User: My target is a bacterial PadR family transcriptional regulator: MQTQLKRGTLEMCVLSILCRGDRYGYELVNIISDCMHITEGTIYPLMKRLKDAGSIDSYIVESQEGPPRKYYNITDSGRVIQKQQEEEWRTFSAAINRLLDGEEHRQ
My starting design is a 67-residue minibinder: MKITKEFIKEAIKEIFEEMNAGPNDFEKVYQELWKKLKKMFGKEAVLEKMDEVFDELDDYFEEKFDR

Here is the predicted structure of the unmutated complex.
């Protein structure tokens, strides 16, 4: 998957994961890395950009055996954005699949 | 005595360079930064600055590896 496509869909993926529960940063990296080749150096700056945009927020939780963990939660604004992005993706991908399958007669 | 933004930025740079860090070393750099800051300033002082610590880490990795 090309880098440009990865970046365009990663925001949607992060928001979707956070819709299903708060996660700390390394947890998000592991979930996404199971599905695609991605680095910590890509995911953590993305999280900062999403927070700056108001789509997510974060909070610090102390850990007994190590450094504090930064958890991320989706905001109400982020839930709206996620729904819009998912709908756009489903429409786009369906159109692409129709063309790849040779179904040019459909809208 | 106080943890400054400038101190955090320098500490990240030093750890990053000493470790020869790559794009998958965010957590390792963070763990070393936590150890260093805690040793120098004490746990409670570092906890008060954790938002700033994470902001500087995110910025540094963005500058180095993003896109």
């Amino acid at each position: 998957m090309q880098t440009q496509l990865k970046r365009g869909t990663l925001e949607m993926c992060v928001l979707s994961i956070l819709c299903r529960g708060d996660r700390y940063g390394y947890e998000l990296v592991n979930i996404i890395s199971d599905c695609m080749h991605i680095t910590e150096g890509t995911i953590y700056p993305l999280m900062k950009r999403l927070k700056d945009a108001g789509s997510i927020d974060s909070y610090i939780v102390e850990s007994q055996e190590g450094p504090p963990r930064k958890y991320y939660n989706i905001t109400d604004s982020g839930r709206v954005i996620q729904k819009q992005q998912e709908e756009e993706w489903r429409t786009f991908s369906a159109a692409i699949n129709r063309l790849l399958d040779g179904e040019e007669h459909r809208q | 005595m106080k943890i400054t933004k400038e101190f955090i930025k320098e500490a990240i740079k030093e750890i990053f360079e000493e470790m020869n860090a790559g794009p998958n070393d965010f957590e390792k750099v963070y763990q070393e930064l936590w150890k260093k800051l805690k040793k120098m300033f004490g746990k409670e002082a570092v906890l008060e600055k954790m938002d700033e610590v994470f902001d500087e880490l995110d910025d540094y990795f963005e500058e180095k590896f993003d896109r």
How does it sit on the target?

Expert: Every structure and binding effect here is computed, not measured. The binder's loop residues P23 and N24, with F26 and E27 on helix 2, gather around target T39, E40, G41 and Y44. Further along helix 2, Y30 and W34 meet the target's P67 and P68 loop. Binder helix 3 lays L47, M50 and F54 across target I60, E62, P68 and K70, then presents acidic residues to target K48 and R49.

User: Up, down, or flat: predicted binding after Y30I+F54R?

Expert: Sharply down. Binder Y30 rests on target P67 and hydrogen-bonds to the P68 backbone, while binder F54 lies against target I60 and K70. Isoleucine cannot make that bond, and arginine brings positive charge near a lysine. Either could matter, but the variant cannot be placed reliably. The starting design remains the baseline.

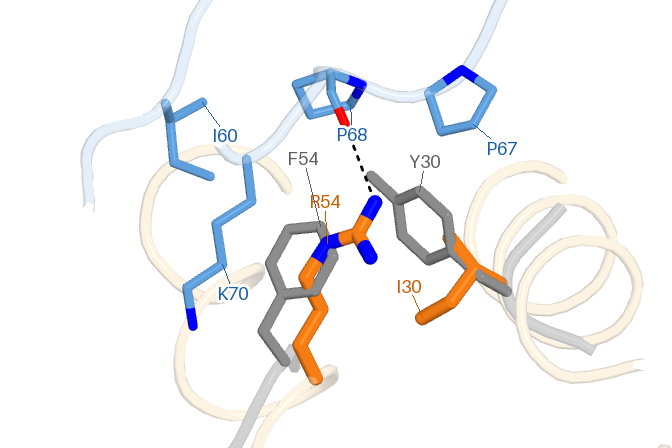
Y30I+F54R beside target I60, P67, P68 and K70, with old side chains gray, new ones orange and target residues blue. These views use one predicted model apiece and draw its polar contacts as dashes; only those that persist from model to model count as bonds in the text.

User: Does the E27D variant gain or lose predicted affinity?

Expert: Neither, so the baseline stays. The shorter acid on helix 2 keeps its hydrogen bond to target Y44 and its backbone bond to target E40. It loses contact with target Y26 and sits near E40's negative charge, apparently at little net cost.

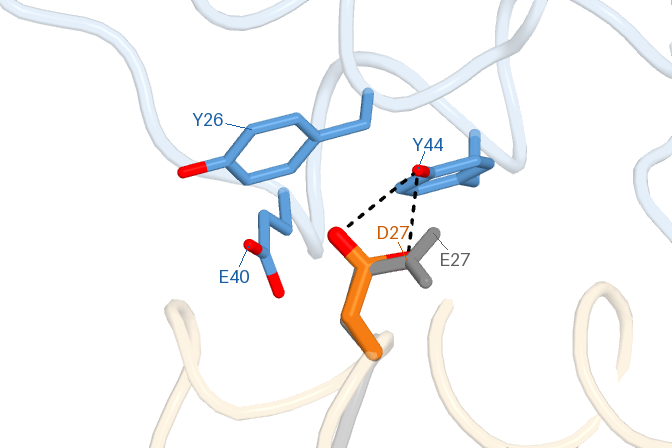
E27D with target Y26, E40 and Y44.

User: Is Q31H+R67Q likely to harm binding?

Expert: No, it is predicted to help, and this design becomes the baseline. On helix 2, Q31 only grazes target P67, whereas histidine settles against it. At the binder's tail, R67 hardly reaches target R7, whereas glutamine hydrogen-bonds to target T3 and R7. A ring against proline and one less positive charge near arginine are both plausible benefits, though this design cannot separate them.

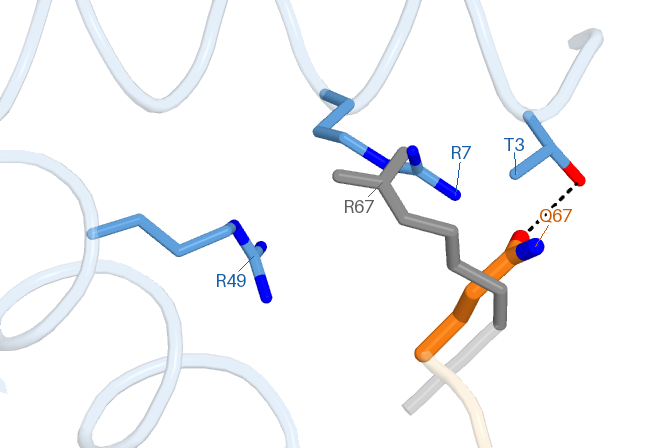
R67Q with target T3, R7 and R49.

User: Is D58L deleterious to binding?

Expert: Yes, strongly so in the prediction. D58 on helix 3 lies against target K48; leucine keeps that contact and adds target Y44. Among other shifts, binder F54 leaves target I60 and meets Y44. The bulky side chain may disturb the local fit, though the contacts give no clear cause.

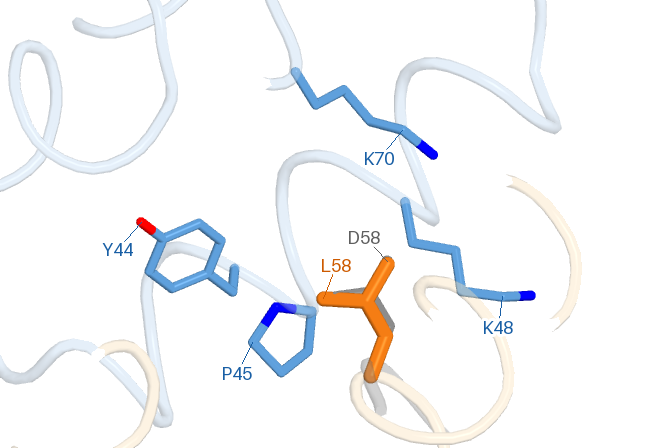
D58L with target Y44, P45, K48 and K70.

User: Is binding up, down, or flat after F26N+W34D?

Expert: Far down, by the prediction. In the baseline, these helix 2 aromatics cover separate patches: F26 meets target E40 and Y44, and W34 meets target P67 and P68. No dependable binding arrangement emerges for the variant. Small polar side chains probably cannot replace those broad surfaces, but each one's share is unknown.

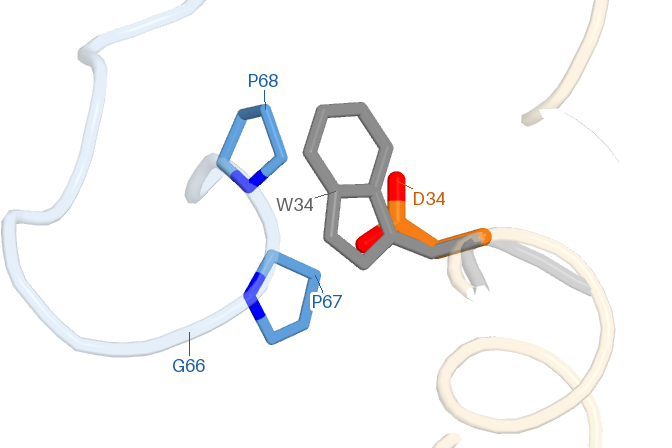
W34D, with the variant laid onto the baseline's pose, beside target G66, P67 and P68.

User: Tell me whether N24W gains or loses affinity.

Expert: It loses predicted affinity. In the binder's loop, N24 touches target T39 and hydrogen-bonds to the E40 backbone. Tryptophan spreads over target S33, I38, T39 and E40 but gives up that bond, and the baseline's salt bridge from binder K43 to target E62 disappears. A well-placed polar bond seems worth more here than extra surface.

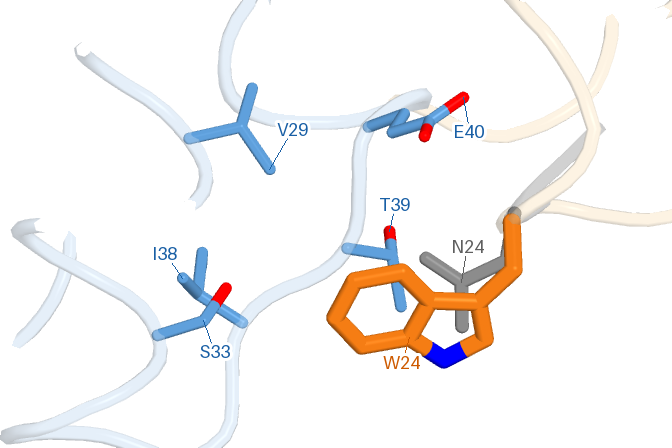
N24W with target V29, S33, I38, T39 and E40.

User: Is Y30A+L47K likely to be harmful?

Expert: Yes, it is expected to be very harmful. Alanine removes the helix 2 tyrosine that holds target P67 and P68. Lysine puts a charge on helix 3 where leucine nestles against target E62 and P68. Lost nonpolar contact is a reasonable guess, but the variant's placement is too uncertain to confirm it.

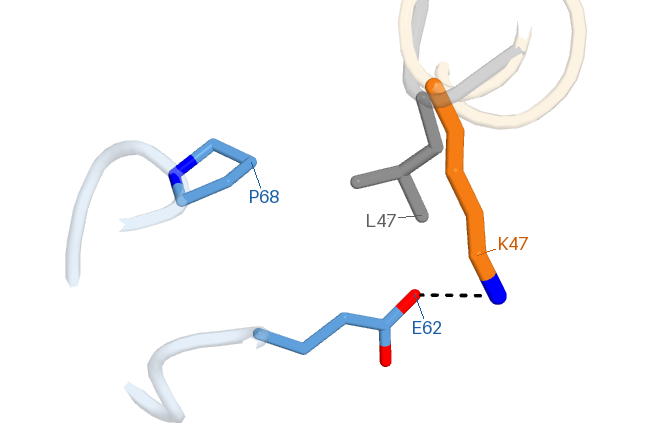
L47K with target E62 and P68.

User: Is E27K+H31Y deleterious to binding?

Expert: Yes, modelled binding weakens. On helix 2, K27 retains contact with target Y26 and the backbone bond to target E40, but loses the hydrogen bond to target Y44. Binder Y31 sits on target P67 as histidine does. That makes E27K the likelier cause, although the pair alone cannot establish it.

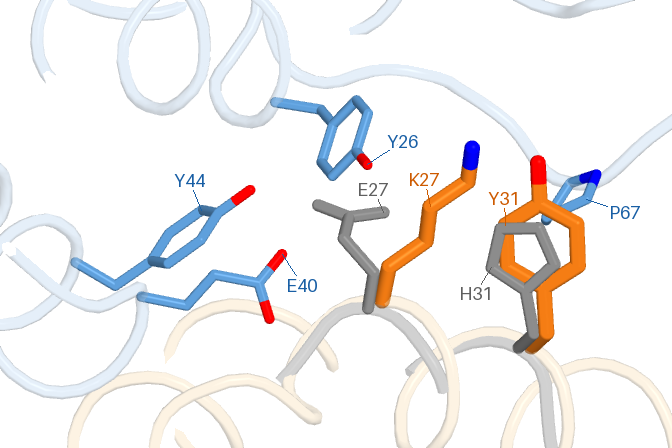
E27K+H31Y with target Y26, E40, Y44 and P67.

User: Up, down, or flat: computed binding after F26V?

Expert: Down by a lot. Valine on helix 2 still touches target E40 and Y44 and keeps the backbone bond to E40, but probably fills the space less well than a ring. Farther away, binder Q67 gains a backbone bond to target R7, while binder K43 loses target E62 and binder D55 and D58 leave target K48.

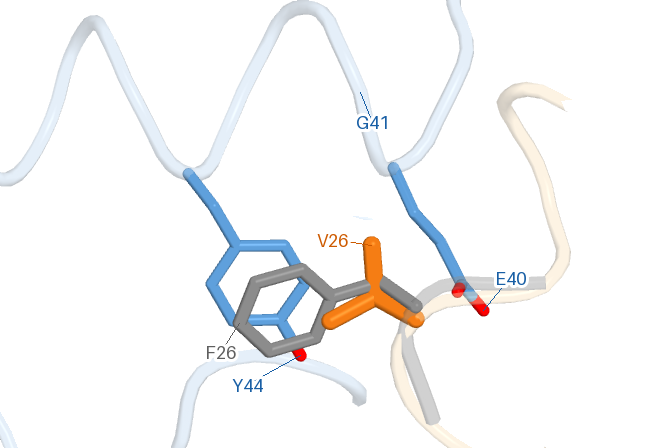
F26V with target E40, G41 and Y44.

User: Does M50R gain or lose affinity?

Expert: It loses a great deal of predicted affinity. M50 on helix 3 touches target I60 and P68; arginine reaches only I60. Salt bridges rearrange along the helix, with binder D58 and E62 pairing with target K70 and K48, and binder K43 losing its partner. A charged group probably suits this nonpolar patch poorly.

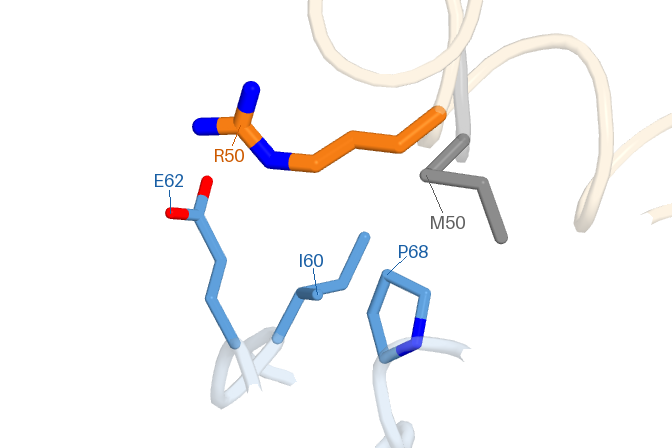
M50R with target I60, E62 and P68.

User: Is F54V likely to hurt binding?

Expert: Yes, the predicted loss is large. F54 on helix 3 spans target I60 and K70, while valine touches only K70. New contacts elsewhere, including a salt bridge from binder D55 to target K70, do not compensate. Valine may simply be too small to replace the ring.

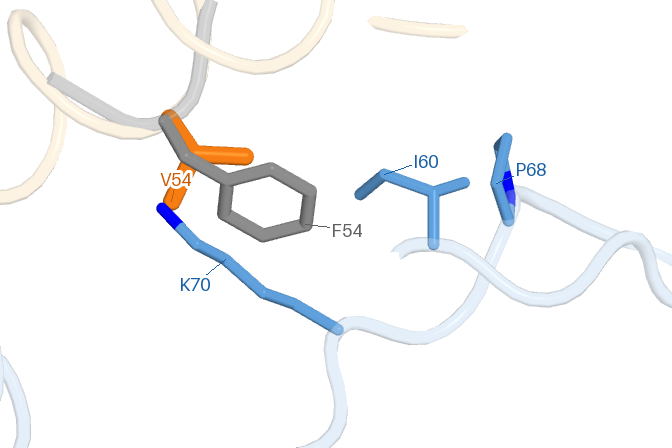
F54V with target I60, P68 and K70.

User: Is Y30H+L47F deleterious?

Expert: Yes, severely, as modelled. Histidine on helix 2 stays against target P67 but lacks tyrosine's hydrogen bond to the P68 backbone. Phenylalanine on helix 3 keeps leucine's contacts with target E62 and P68 and adds I60. The missing bond, crowding by the larger ring, or both could be responsible.

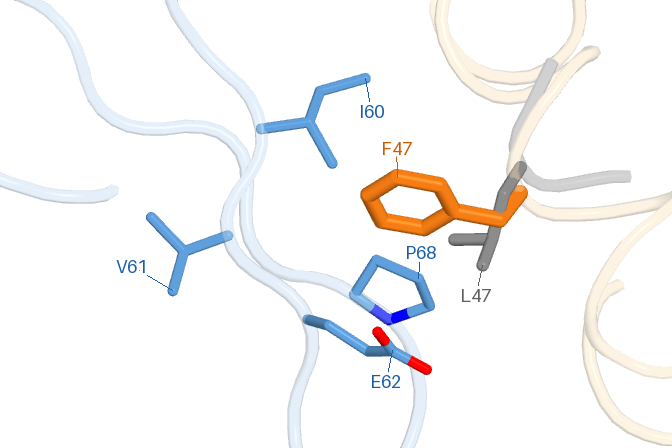
L47F with target I60, V61, E62 and P68.

User: Up, down, or flat after F54Q?

Expert: Predicted binding is far down. Like valine, glutamine at this helix 3 position keeps target K70 and loses I60. Since a small nonpolar residue and a longer polar one both fall short, the broad hydrophobic ring appears to matter.

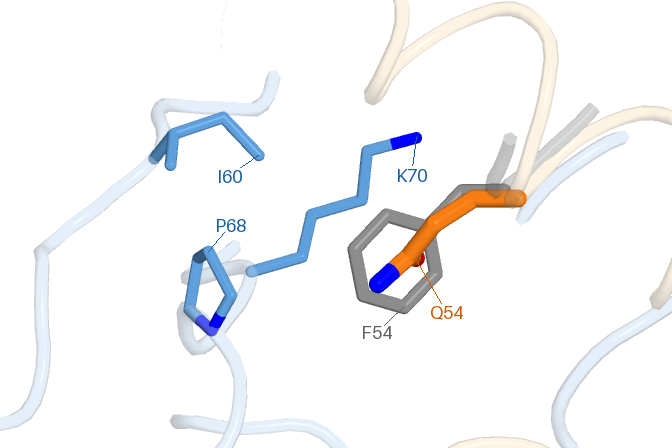
F54Q with target I60, P68 and K70.

User: Does H31Y alone gain or lose affinity?

Expert: Neither; computed affinity is about the same, and the baseline keeps H31. Either ring on helix 2 rests on target P67. This also points to E27K as the source of the loss in E27K+H31Y.

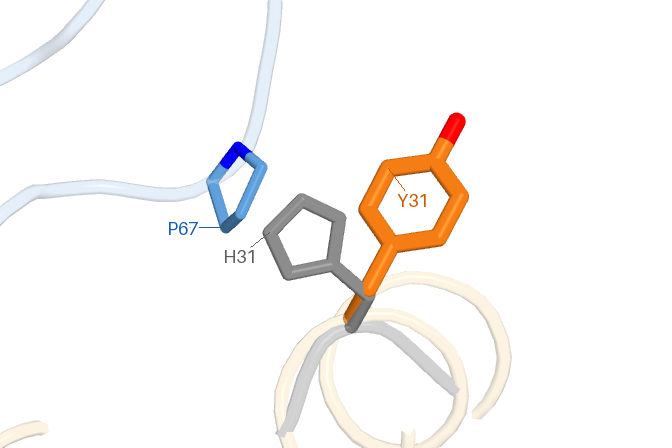
H31Y with target P67.

User: Is D55E likely to be harmful?

Expert: No, it is predicted to be neutral, and the baseline is unchanged. D55 on helix 3 touches target K48, whereas glutamate finds no lasting partner. Binder D58 gains a salt bridge to target K70 as binder E62 loses one to target R49. The contact at position 55 looks dispensable.

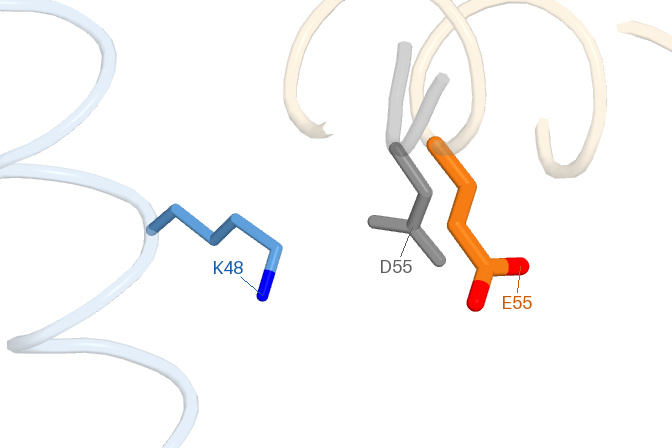
D55E with target K48.

User: Is D58A deleterious to binding?

Expert: No, it is predicted to be advantageous, and it joins the baseline. Alanine on helix 3 keeps aspartate's contact with target K48. Binder D51 gains a salt bridge to target K70 and binder D59 settles against K48, while binder M50 loses target P68 and binder F54 loses target I60. Leucine also removes the charge and gains that bridge, yet fares badly, so alanine's small, helix-friendly side chain is the more plausible advantage.

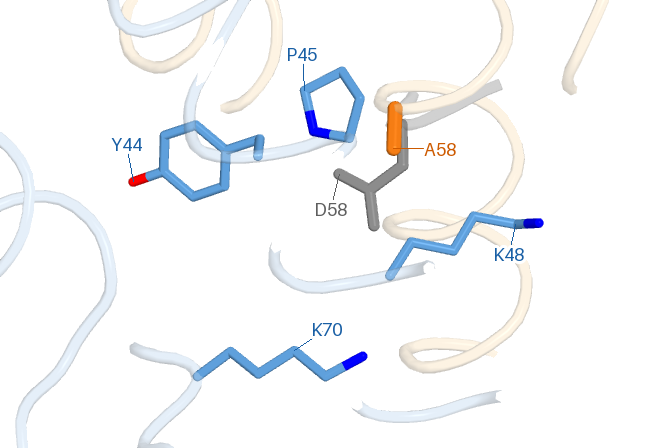
D58A with target Y44, P45, K48 and K70.

User: Which design is best overall?

Expert: The one carrying Q31H+D58A+R67Q, predicted to bind far better than the start: MKITKEFIKEAIKEIFEEMNAGPNDFEKVYHELWKKLKKMFGKEAVLEKMDEVFDELADYFEEKFDQ

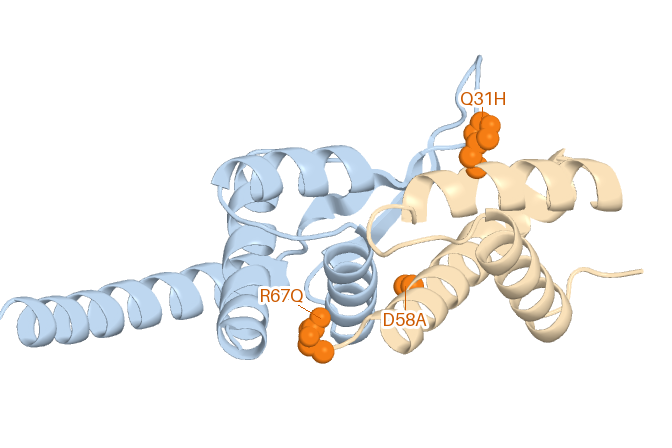
The final complex, with the target pale blue, the binder pale orange and the Q31H, D58A and R67Q side chains as orange spheres.

User: What does this target want from a binder?

Expert: The predictions favor large nonpolar side chains at three binder positions: F26 against target E40 and Y44, M50 against target I60, and F54 against target K70. They also favor keeping binder Y30, W34 and L47 around the target's P67 and P68 loop, though that evidence comes only from paired substitutions.

Among polar contacts, they favor binder N24 bonding to the target E40 backbone and either acid at binder position 27 bonding to target Y44. A ring at binder position 31 together with neutral glutamine at 67 is favored, as is a small alanine at 58, while 55 accepts either acid.

They argue against shrinking the binder's aromatics at 26 and 54, placing positive charge at 50 and probably 27, and adding bulk at 24 or 58, even where the larger side chain touches more of the target.